# A helical minibinder on a bacterial transcriptional repressor

The starting design is a 76-residue minibinder with three helices, two of which rest against its target, a bacterial transcriptional repressor.

Target sequence: MTRDTKQRRAIREVFTREHRPLSTDEVLDAGRMLVPSLGIATVYRTINSLSAEGWIHPVDLPGEPARYERCGKPHHHHFICRGCGLAFDVAACPEDVERLAPPGFAVDAHELVLYGRCPGCCQA

Starting binder: DRAYREMLERQRRRALELIRELAQTFRDNGGDPEDRAIFDQAVGDQRKVLDQNPPDDPAVIARVYAKLQGLRALVQ

Folding the sequences together gives this model.
Amino acid sequence: MTRDTKQRRAIREVFTREHRPLSTDEVLDAGRMLVPSLGIATVYRTINSLSAEGWIHPVDLPGEPARYERCGKPHHHHFICRGCGLAFDVAACPEDVERLAPPGFAVDAHELVLYGRCPGCCQA
Amino acid sequence: DRAYREMLERQRRRALELIRELAQTFRDNGGDPEDRAIFDQAVGDQRKVLDQNPPDDPAVIARVYAKLQGLRALVQ
């Protein structure tokens, strides 16, 4: 029944400070800045627990490693930088995306993923 | 540069061998199903790093190897 609240707190702090989807490797690396002894098994257990309680959710992007972000964000999309591999939030949503569907089709949902270079990689 | 590529291939192969070793140990020990799911998830992520457009950086492979060693806590 012992819980490692220090490590759980560190992982939550990482997600709170970062405003973008994070891979488990990114969570481990950032979490070790707060708790140097943080192990990979603990990161996975904690991420799975936080996801099960609805605090974070997976961000499944085609061809990309698994990433996670805080729940409760407004509708948004994602940008993948092919220079550094980081994922970023895209708040903008195109109007009238439903018009792209063939006539007579009802649209239930859409997802948008942009690929390119972030400002840091454009300057490099 | 041929020696550099051979070093990278050797290090990548060692990481893959560690995956096989850990998976076998897990089968032999009959670990907890939740821990098995975590193991499979973590190994999948690390294989993606090894298999994607490759890190031509041995430090990336070394970090994968270190993370795999950290998974020993699951297989006891």

The binder's helix 2 gathers I38, Q41, A42 and D45 around target Y44, while its D35 forms a salt bridge with target R45 and its Q46 hydrogen-bonds to target D25. From helix 3, K67, L71 and L74 reach a neighboring surface made of target D25, L28, I40 and A41.

Every structure and effect described here comes from computer prediction rather than measurement. Each trial mutates the parent, meaning the best design so far, and is compared with it. Residues belong to the binder unless marked as the target's.

## The face formed by helices 2 and 3

Trial 1 combines I38→N, Q52→S, K67→R and L74→M. In the parent, I38 lies against target Y44 and R45, Q52 grazes target G63, and L74 rests on target A41. K67 runs across target D25, L28 and I40, pairing its charge with D25. Predicted affinity is much lower. N38 gives up target R45 and takes over the hydrogen bond from Q41 to target N48. R67 adds a salt bridge to target D29, but leaves I40 and approaches the positive R32. Lost nonpolar contact and charge repulsion may both contribute.

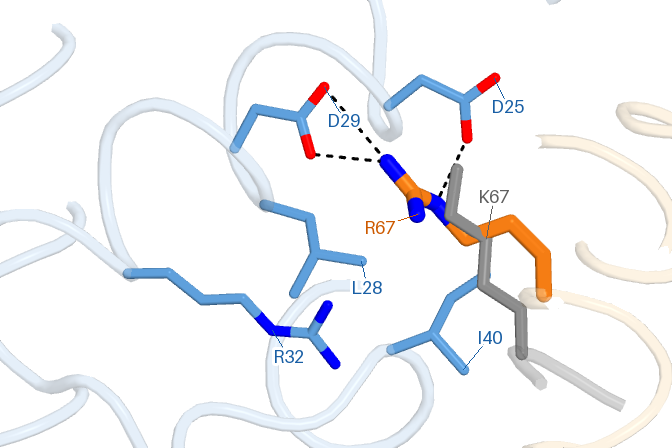
K67→R near target D25, L28, D29, R32 and I40, with the old side chain gray, the new one orange and target residues blue. Each close-up shows one of several predicted models, with close polar atoms joined by dashes; a bond that most other predictions lack is treated as absent in the text.

Trial 2 makes D35→N, D45→W, V49→Y and L71→M. D35 pairs with target R45, D45 hydrogen-bonds to target Y44, L71 touches target I40, and V49 has no lasting partner. The variant scores far below the parent. The prediction cannot place it reliably on the target, so its contacts are unknown. Adding large rings to helix 2 while removing acidic groups could plausibly disturb both shape and charge.

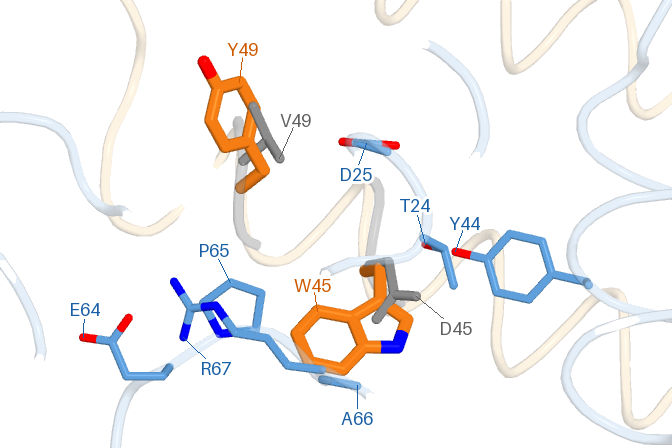
D45→W and V49→Y laid onto the parent's pose, near target D25, Y44, P65 and A66.

Trial 3 is E6→A, at a helix 1 position with no consistent target contact. It is predicted to be harmless but no help, and the parent stays. The alanine is equally out of reach.

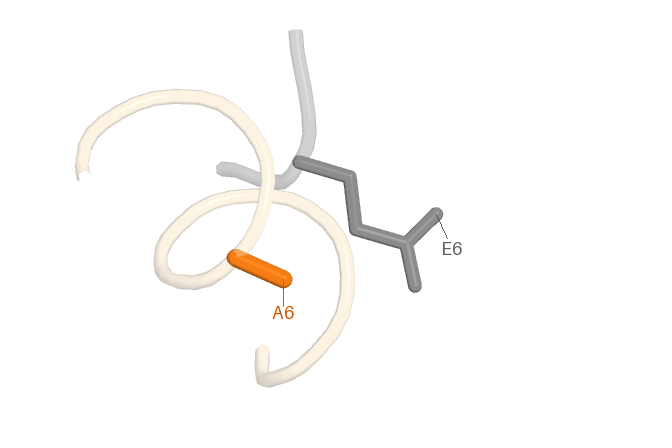
E6→A, with no target residue close enough to draw.

## The rim of target Y44

Trial 4 tests Q41→L. The glutamine leans on target Y44 and hydrogen-bonds to target N48 and Y68. The mutant is predicted to bind worse. Leucine keeps the contact with Y44 but has no polar group to offer, which suggests that covering the ring is only part of this position's job.

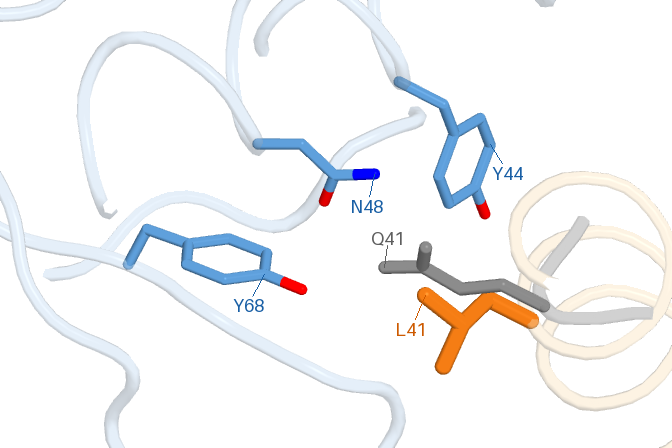
Q41→L beside target Y44, N48 and Y68.

Trial 5 replaces the same glutamine, with the same partners, by Q41→Y. It comes out behind in the prediction. Tyrosine lies against target Y44 and Y68 and hydrogen-bonds to Y68, and I38, L71 and A73 pick up contacts too. Like leucine, however, it drops the hydrogen bond to target N48. That shared loss may matter more than the added surface.

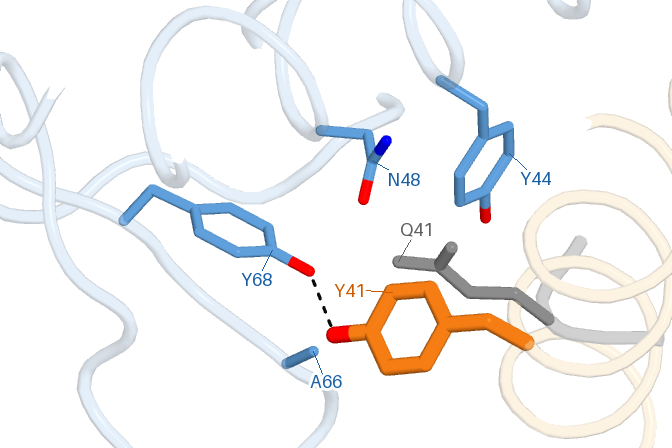
Q41→Y among target Y44, N48, A66 and Y68.

## The target's 63–66 loop and the patch around its D25

Trial 6 brings together A3→P, Y4→W, K48→R and V64→H. Of the old residues, only K48 reaches the target, brushing its G63 and E64. Predicted affinity is lower. R48 skims target E64 and P65, and H64 just reaches target D25. These faint contacts do not explain the result, though proline or tryptophan in helix 1 could unsettle the binder's own fold.

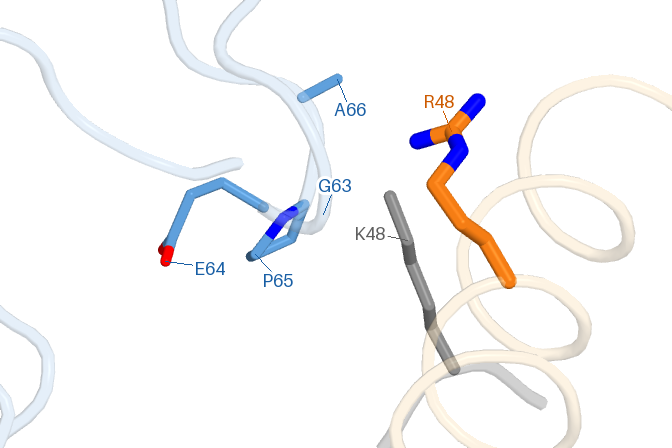
K48→R beside target G63, E64, P65 and A66.

Trial 7 makes K67→M, replacing the lysine that crosses target D25, L28 and I40 and forms a salt bridge with D25. The mutation is predicted to be helpful, and this design becomes the parent. Methionine touches the same residues without a charge. Elsewhere, D45 settles against target P65 and hydrogen-bonds to the backbone of target A66, while Q52 bonds to target E64. Burying a charge beside leucine and isoleucine is costly, so a flexible nonpolar chain probably suits this patch better than a salt bridge does.

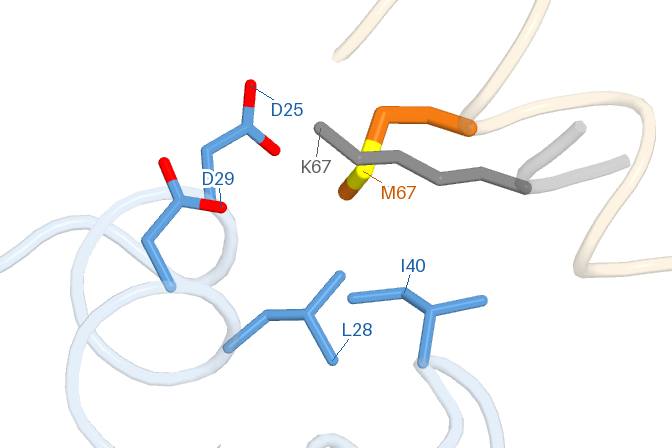
K67→M against target D25, L28, D29 and I40.

Trial 8 applies D35→N, K48→Y, V49→N and G70→S. D35 holds its salt bridge with target R45, K48 now lies along target E64 and P65, V49 also touches P65, and G70 grazes target I40. The combination scores below the parent. Y48 adds a hydrogen bond to the backbone of target G63, and S70 changes little. N35 keeps only a neutral hydrogen bond to target R45, and both N49 and D45 let go of target P65. The missing charge pair and the uncovered proline are each possible causes.

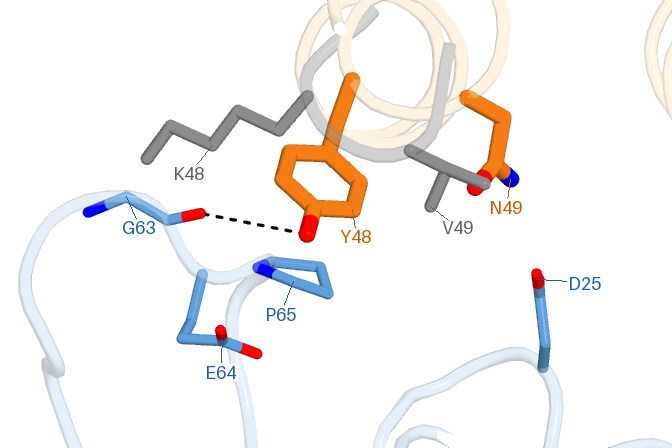
K48→Y and V49→N near target D25, G63, E64 and P65.

Trial 9 is D57→S, in the loop before helix 3, where the aspartate has no regular partner on the target. Predicted affinity is essentially unchanged, and the mutation is not kept. Serine finds no partner either.

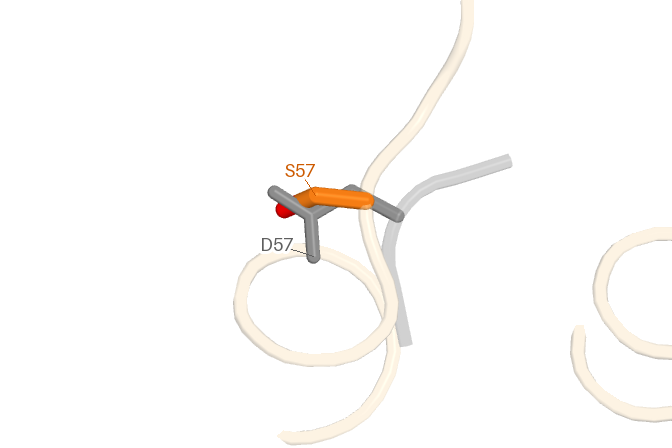
D57→S, with no target residue near enough to show.

## Helix 2 and its surroundings

Trial 10 joins I38→L, D45→E, K48→R and R63→E. I38 sits on target Y44 and R45, D45 links target Y44 with P65 and A66, and K48 touches target E64 and P65. R63 bonds to the backbone of target D25 and pairs with target D29. The variant is predicted to bind much worse, and no dependable pose emerges. Reversing the charge at 63 beside acidic target residues is a natural suspect, although the trial does not isolate it.

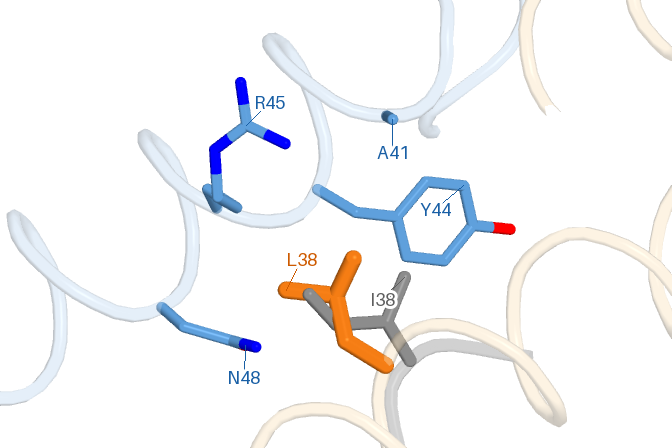
I38→L next to target A41, Y44, R45 and N48.

Trial 11 shortens a side chain that has no stable target contact, by E34→D. It comes out level in the prediction, leaving the parent in place. Aspartate preserves the charge and also stays clear of the target.

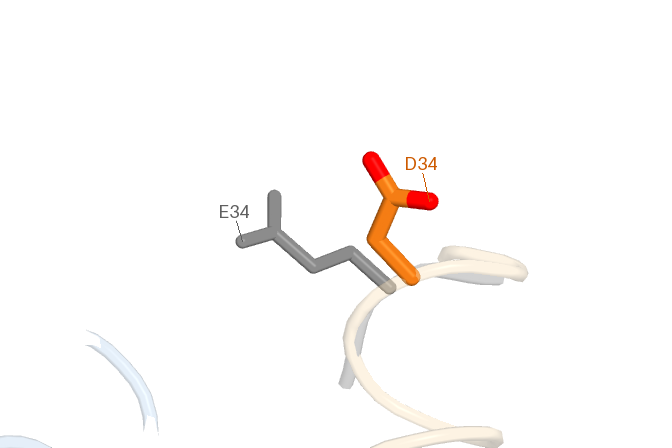
E34→D, with no target residue within drawing range.

Trial 12 makes A42→Y, Q46→K, R63→Y and L74→I. A42 sits against target Y44, Q46 hydrogen-bonds to target D25, R63 engages target D25 and D29, and L74 touches target A41. Predicted affinity is far lower, and the binder's position is too uncertain to read contacts from. A tyrosine may not fit where alanine meets Y44, and removing the arginine's charge could add to the cost.

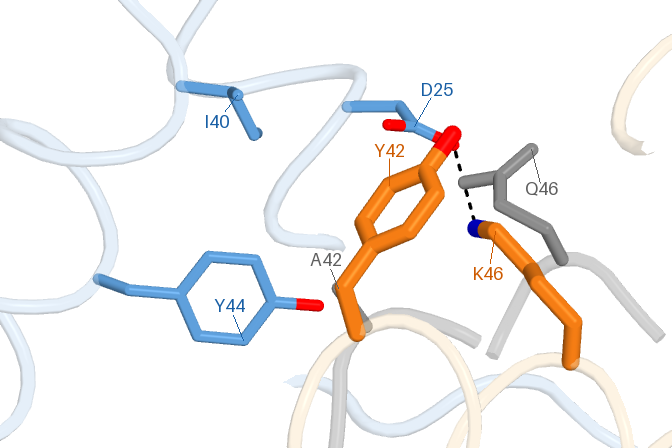
A42→Y and Q46→K near target D25, I40 and Y44.

## Helix 3 and the outer edges

Trial 13 combines E34→D, D57→S, G70→N and L74→V. E34 and D57 have no steady partners, G70 only grazes target I40, and L74 rests on target A41. This design comes out ahead in the prediction, and all four mutations pass into the new parent. N70 fills in against target L28 and I40 and hydrogen-bonds to target R32, while the smaller V74 just skims target I40 and A41. S57 now bonds to the backbone of target G83, and D34 remains free. V60 reaches target C84, R63 target S23 and I38 target A41, although Q41 loses target Y68 and M67 loses target L28. Since E34→D and D57→S were each neutral alone, the changes at 70 and 74 likely matter, perhaps by reseating helix 3. Neither can be credited separately.

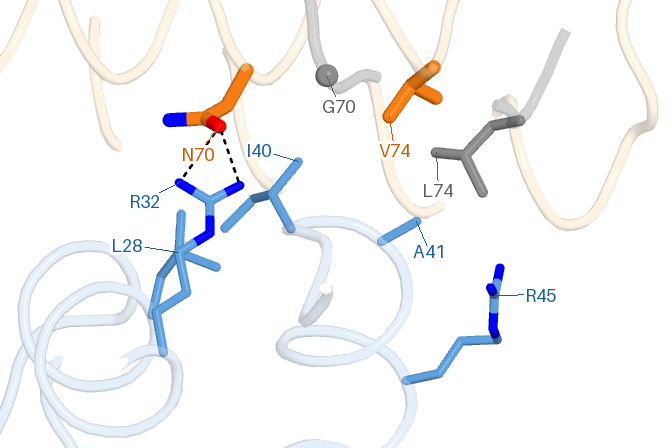
G70→N and L74→V facing target L28, R32, I40 and A41.

Trial 14 introduces D35→A, I38→V, P55→T and N70→S. D35 pairs with target R45, I38 covers target A41, Y44 and R45, and N70 meets target L28, R32 and I40. P55 is out of contact. The result scores well below the parent. Neither A35 nor V38 reaches target R45, and S70 keeps only target I40. The shorter side chains appear to withdraw from several useful sites at once.

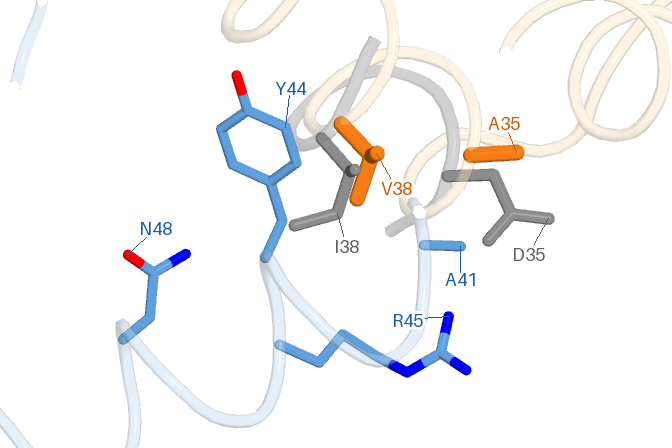
I38→V and D35→A near target A41, Y44, R45 and N48.

Trial 15 tests Q69→E at a helix 3 position that does not engage the target. The variant is predicted to bind about as well as the parent and is not carried forward. The new charge likewise has no target partner.

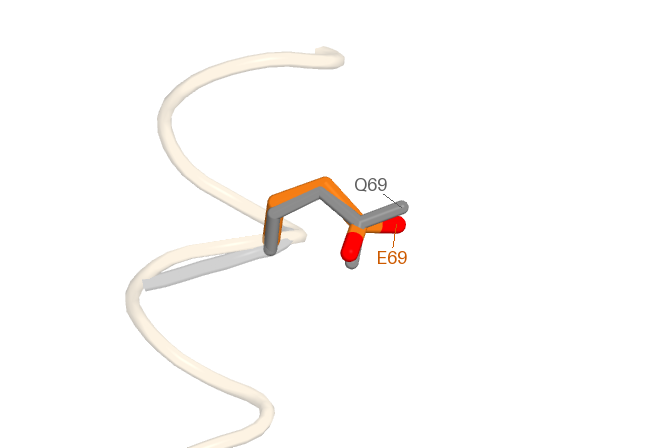
Q69→E, with no target residue close enough to appear.

## Between target Y44 and A66

Trial 16 is D45→E. The aspartate hydrogen-bonds to target Y44 and to the backbone of target A66, and it touches target P65. The mutation is predicted to be harmful. Glutamate keeps the bond to Y44 and lies against Y44 and A66, but loses the backbone bond and the proline contact. With the charge unchanged, the extra length is the likely problem.

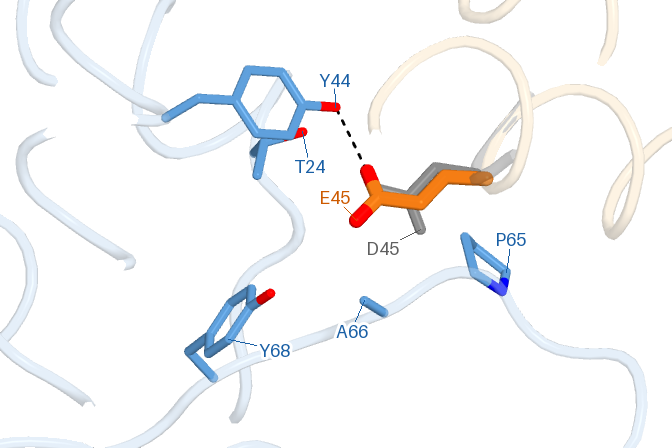
D45→E among target Y44, P65, A66 and Y68.

Trial 17 replaces that same bridging aspartate by D45→W. Predicted affinity is much lower. Tryptophan meets target D60 and A66 but makes neither of the aspartate's hydrogen bonds. K48 and Q52 lose their hold on the target's loop, and R63 ends up near the like charge of target R67. The ring seems to shift the binder, reinforcing the case for a short polar residue here.

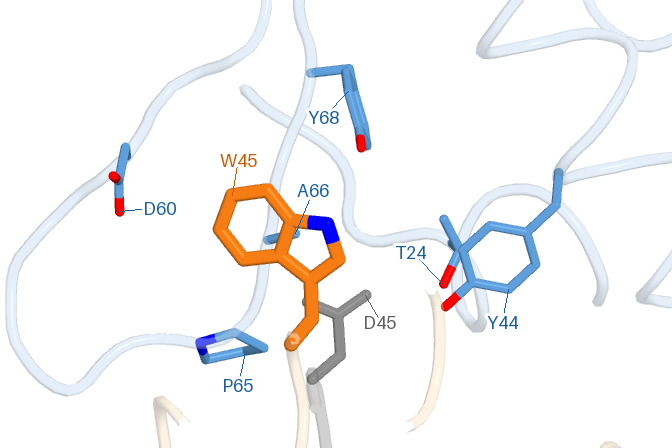
D45→W near target Y44, D60, P65 and A66.

## Around target S23 and C84

Trial 18 makes Q41→H, K48→Q, R63→Y and V74→Y. Q41 touches target Y44 and bonds to target N48, K48 lies on target E64 and P65, and V74 skims target I40 and A41. R63 now forms salt bridges with target D25 and E26 and hydrogen-bonds to target S23 and the C84 backbone. The variant falls far behind in the prediction and has no trustworthy pose. Tyrosine cannot reproduce the arginine's charged network, but the other mutations may share the blame.

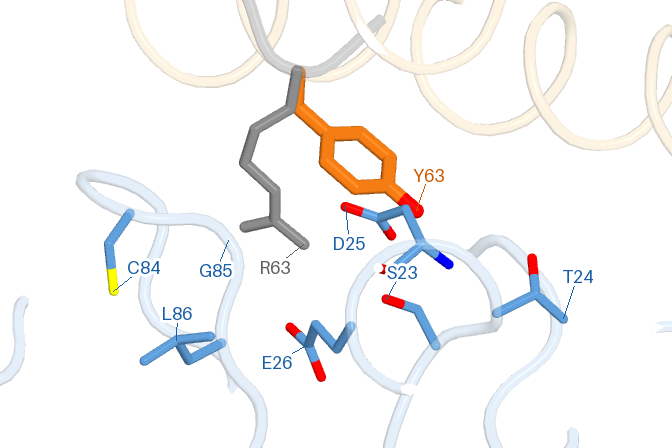
R63→Y laid onto the parent's pose, near target S23, D25, E26 and C84.

Trial 19 is A59→R, where the alanine makes slight contact with target G83. It scores on a par with the parent, which is retained. Arginine merely brushes target G83, C84 and C121, apparently too lightly to matter.

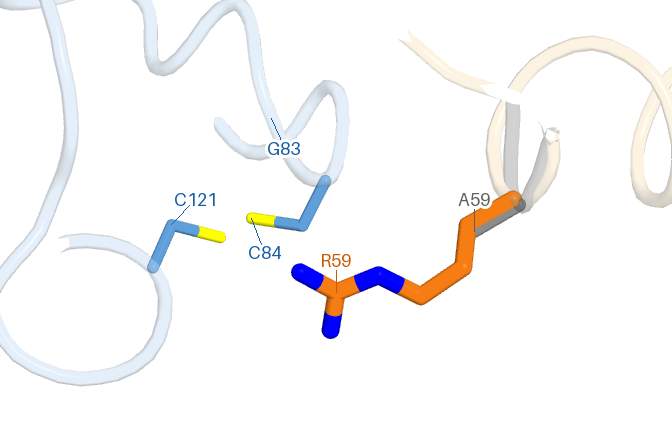
A59→R beside target G83, C84 and C121.

## What the target asks of a binder

The best design is the one from trial 13, carrying E34→D, D57→S, K67→M, G70→N and L74→V. Its interface is modelled with confidence, and its predicted affinity is far higher than that of the starting design.

Final binder: DRAYREMLERQRRRALELIRELAQTFRDNGGDPDDRAIFDQAVGDQRKVLDQNPPDSPAVIARVYAMLQNLRAVVQ

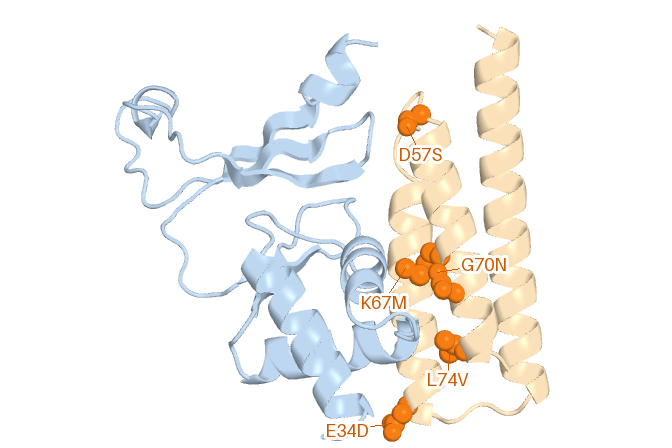
The whole final complex, with the target pale blue, the binder pale orange and side chains that differ from the start as orange spheres.

Single mutations give the firmest lessons. The predictions favor glutamine at 41, reaching target N48; a short aspartate at 45, linking target Y44 to the A66 backbone; and a flexible nonpolar methionine at 67, against target I40.

Combined mutations and the final contacts suggest the rest, less certainly. The predictions favor an acid at 35 for target R45, isoleucine at 38 and a small residue at 42 against target Y44, and K48, V49 and Q52 along the target's 63–66 loop. On helix 3 they favor arginine at 63 for target D25 and E26, and asparagine at 70 for target L28, R32 and I40, accompanied by valine at 74. S57 and V60 extend the interface to target G83 and C84.

The single changes tried at 6, 34, 59 and 69 make little predicted difference. The predictions argue against longer or bulkier residues at 45, losing the bond from 41 to target N48, and a positive charge at 67. More tentatively, they disfavor removing the charge at 35 or 63.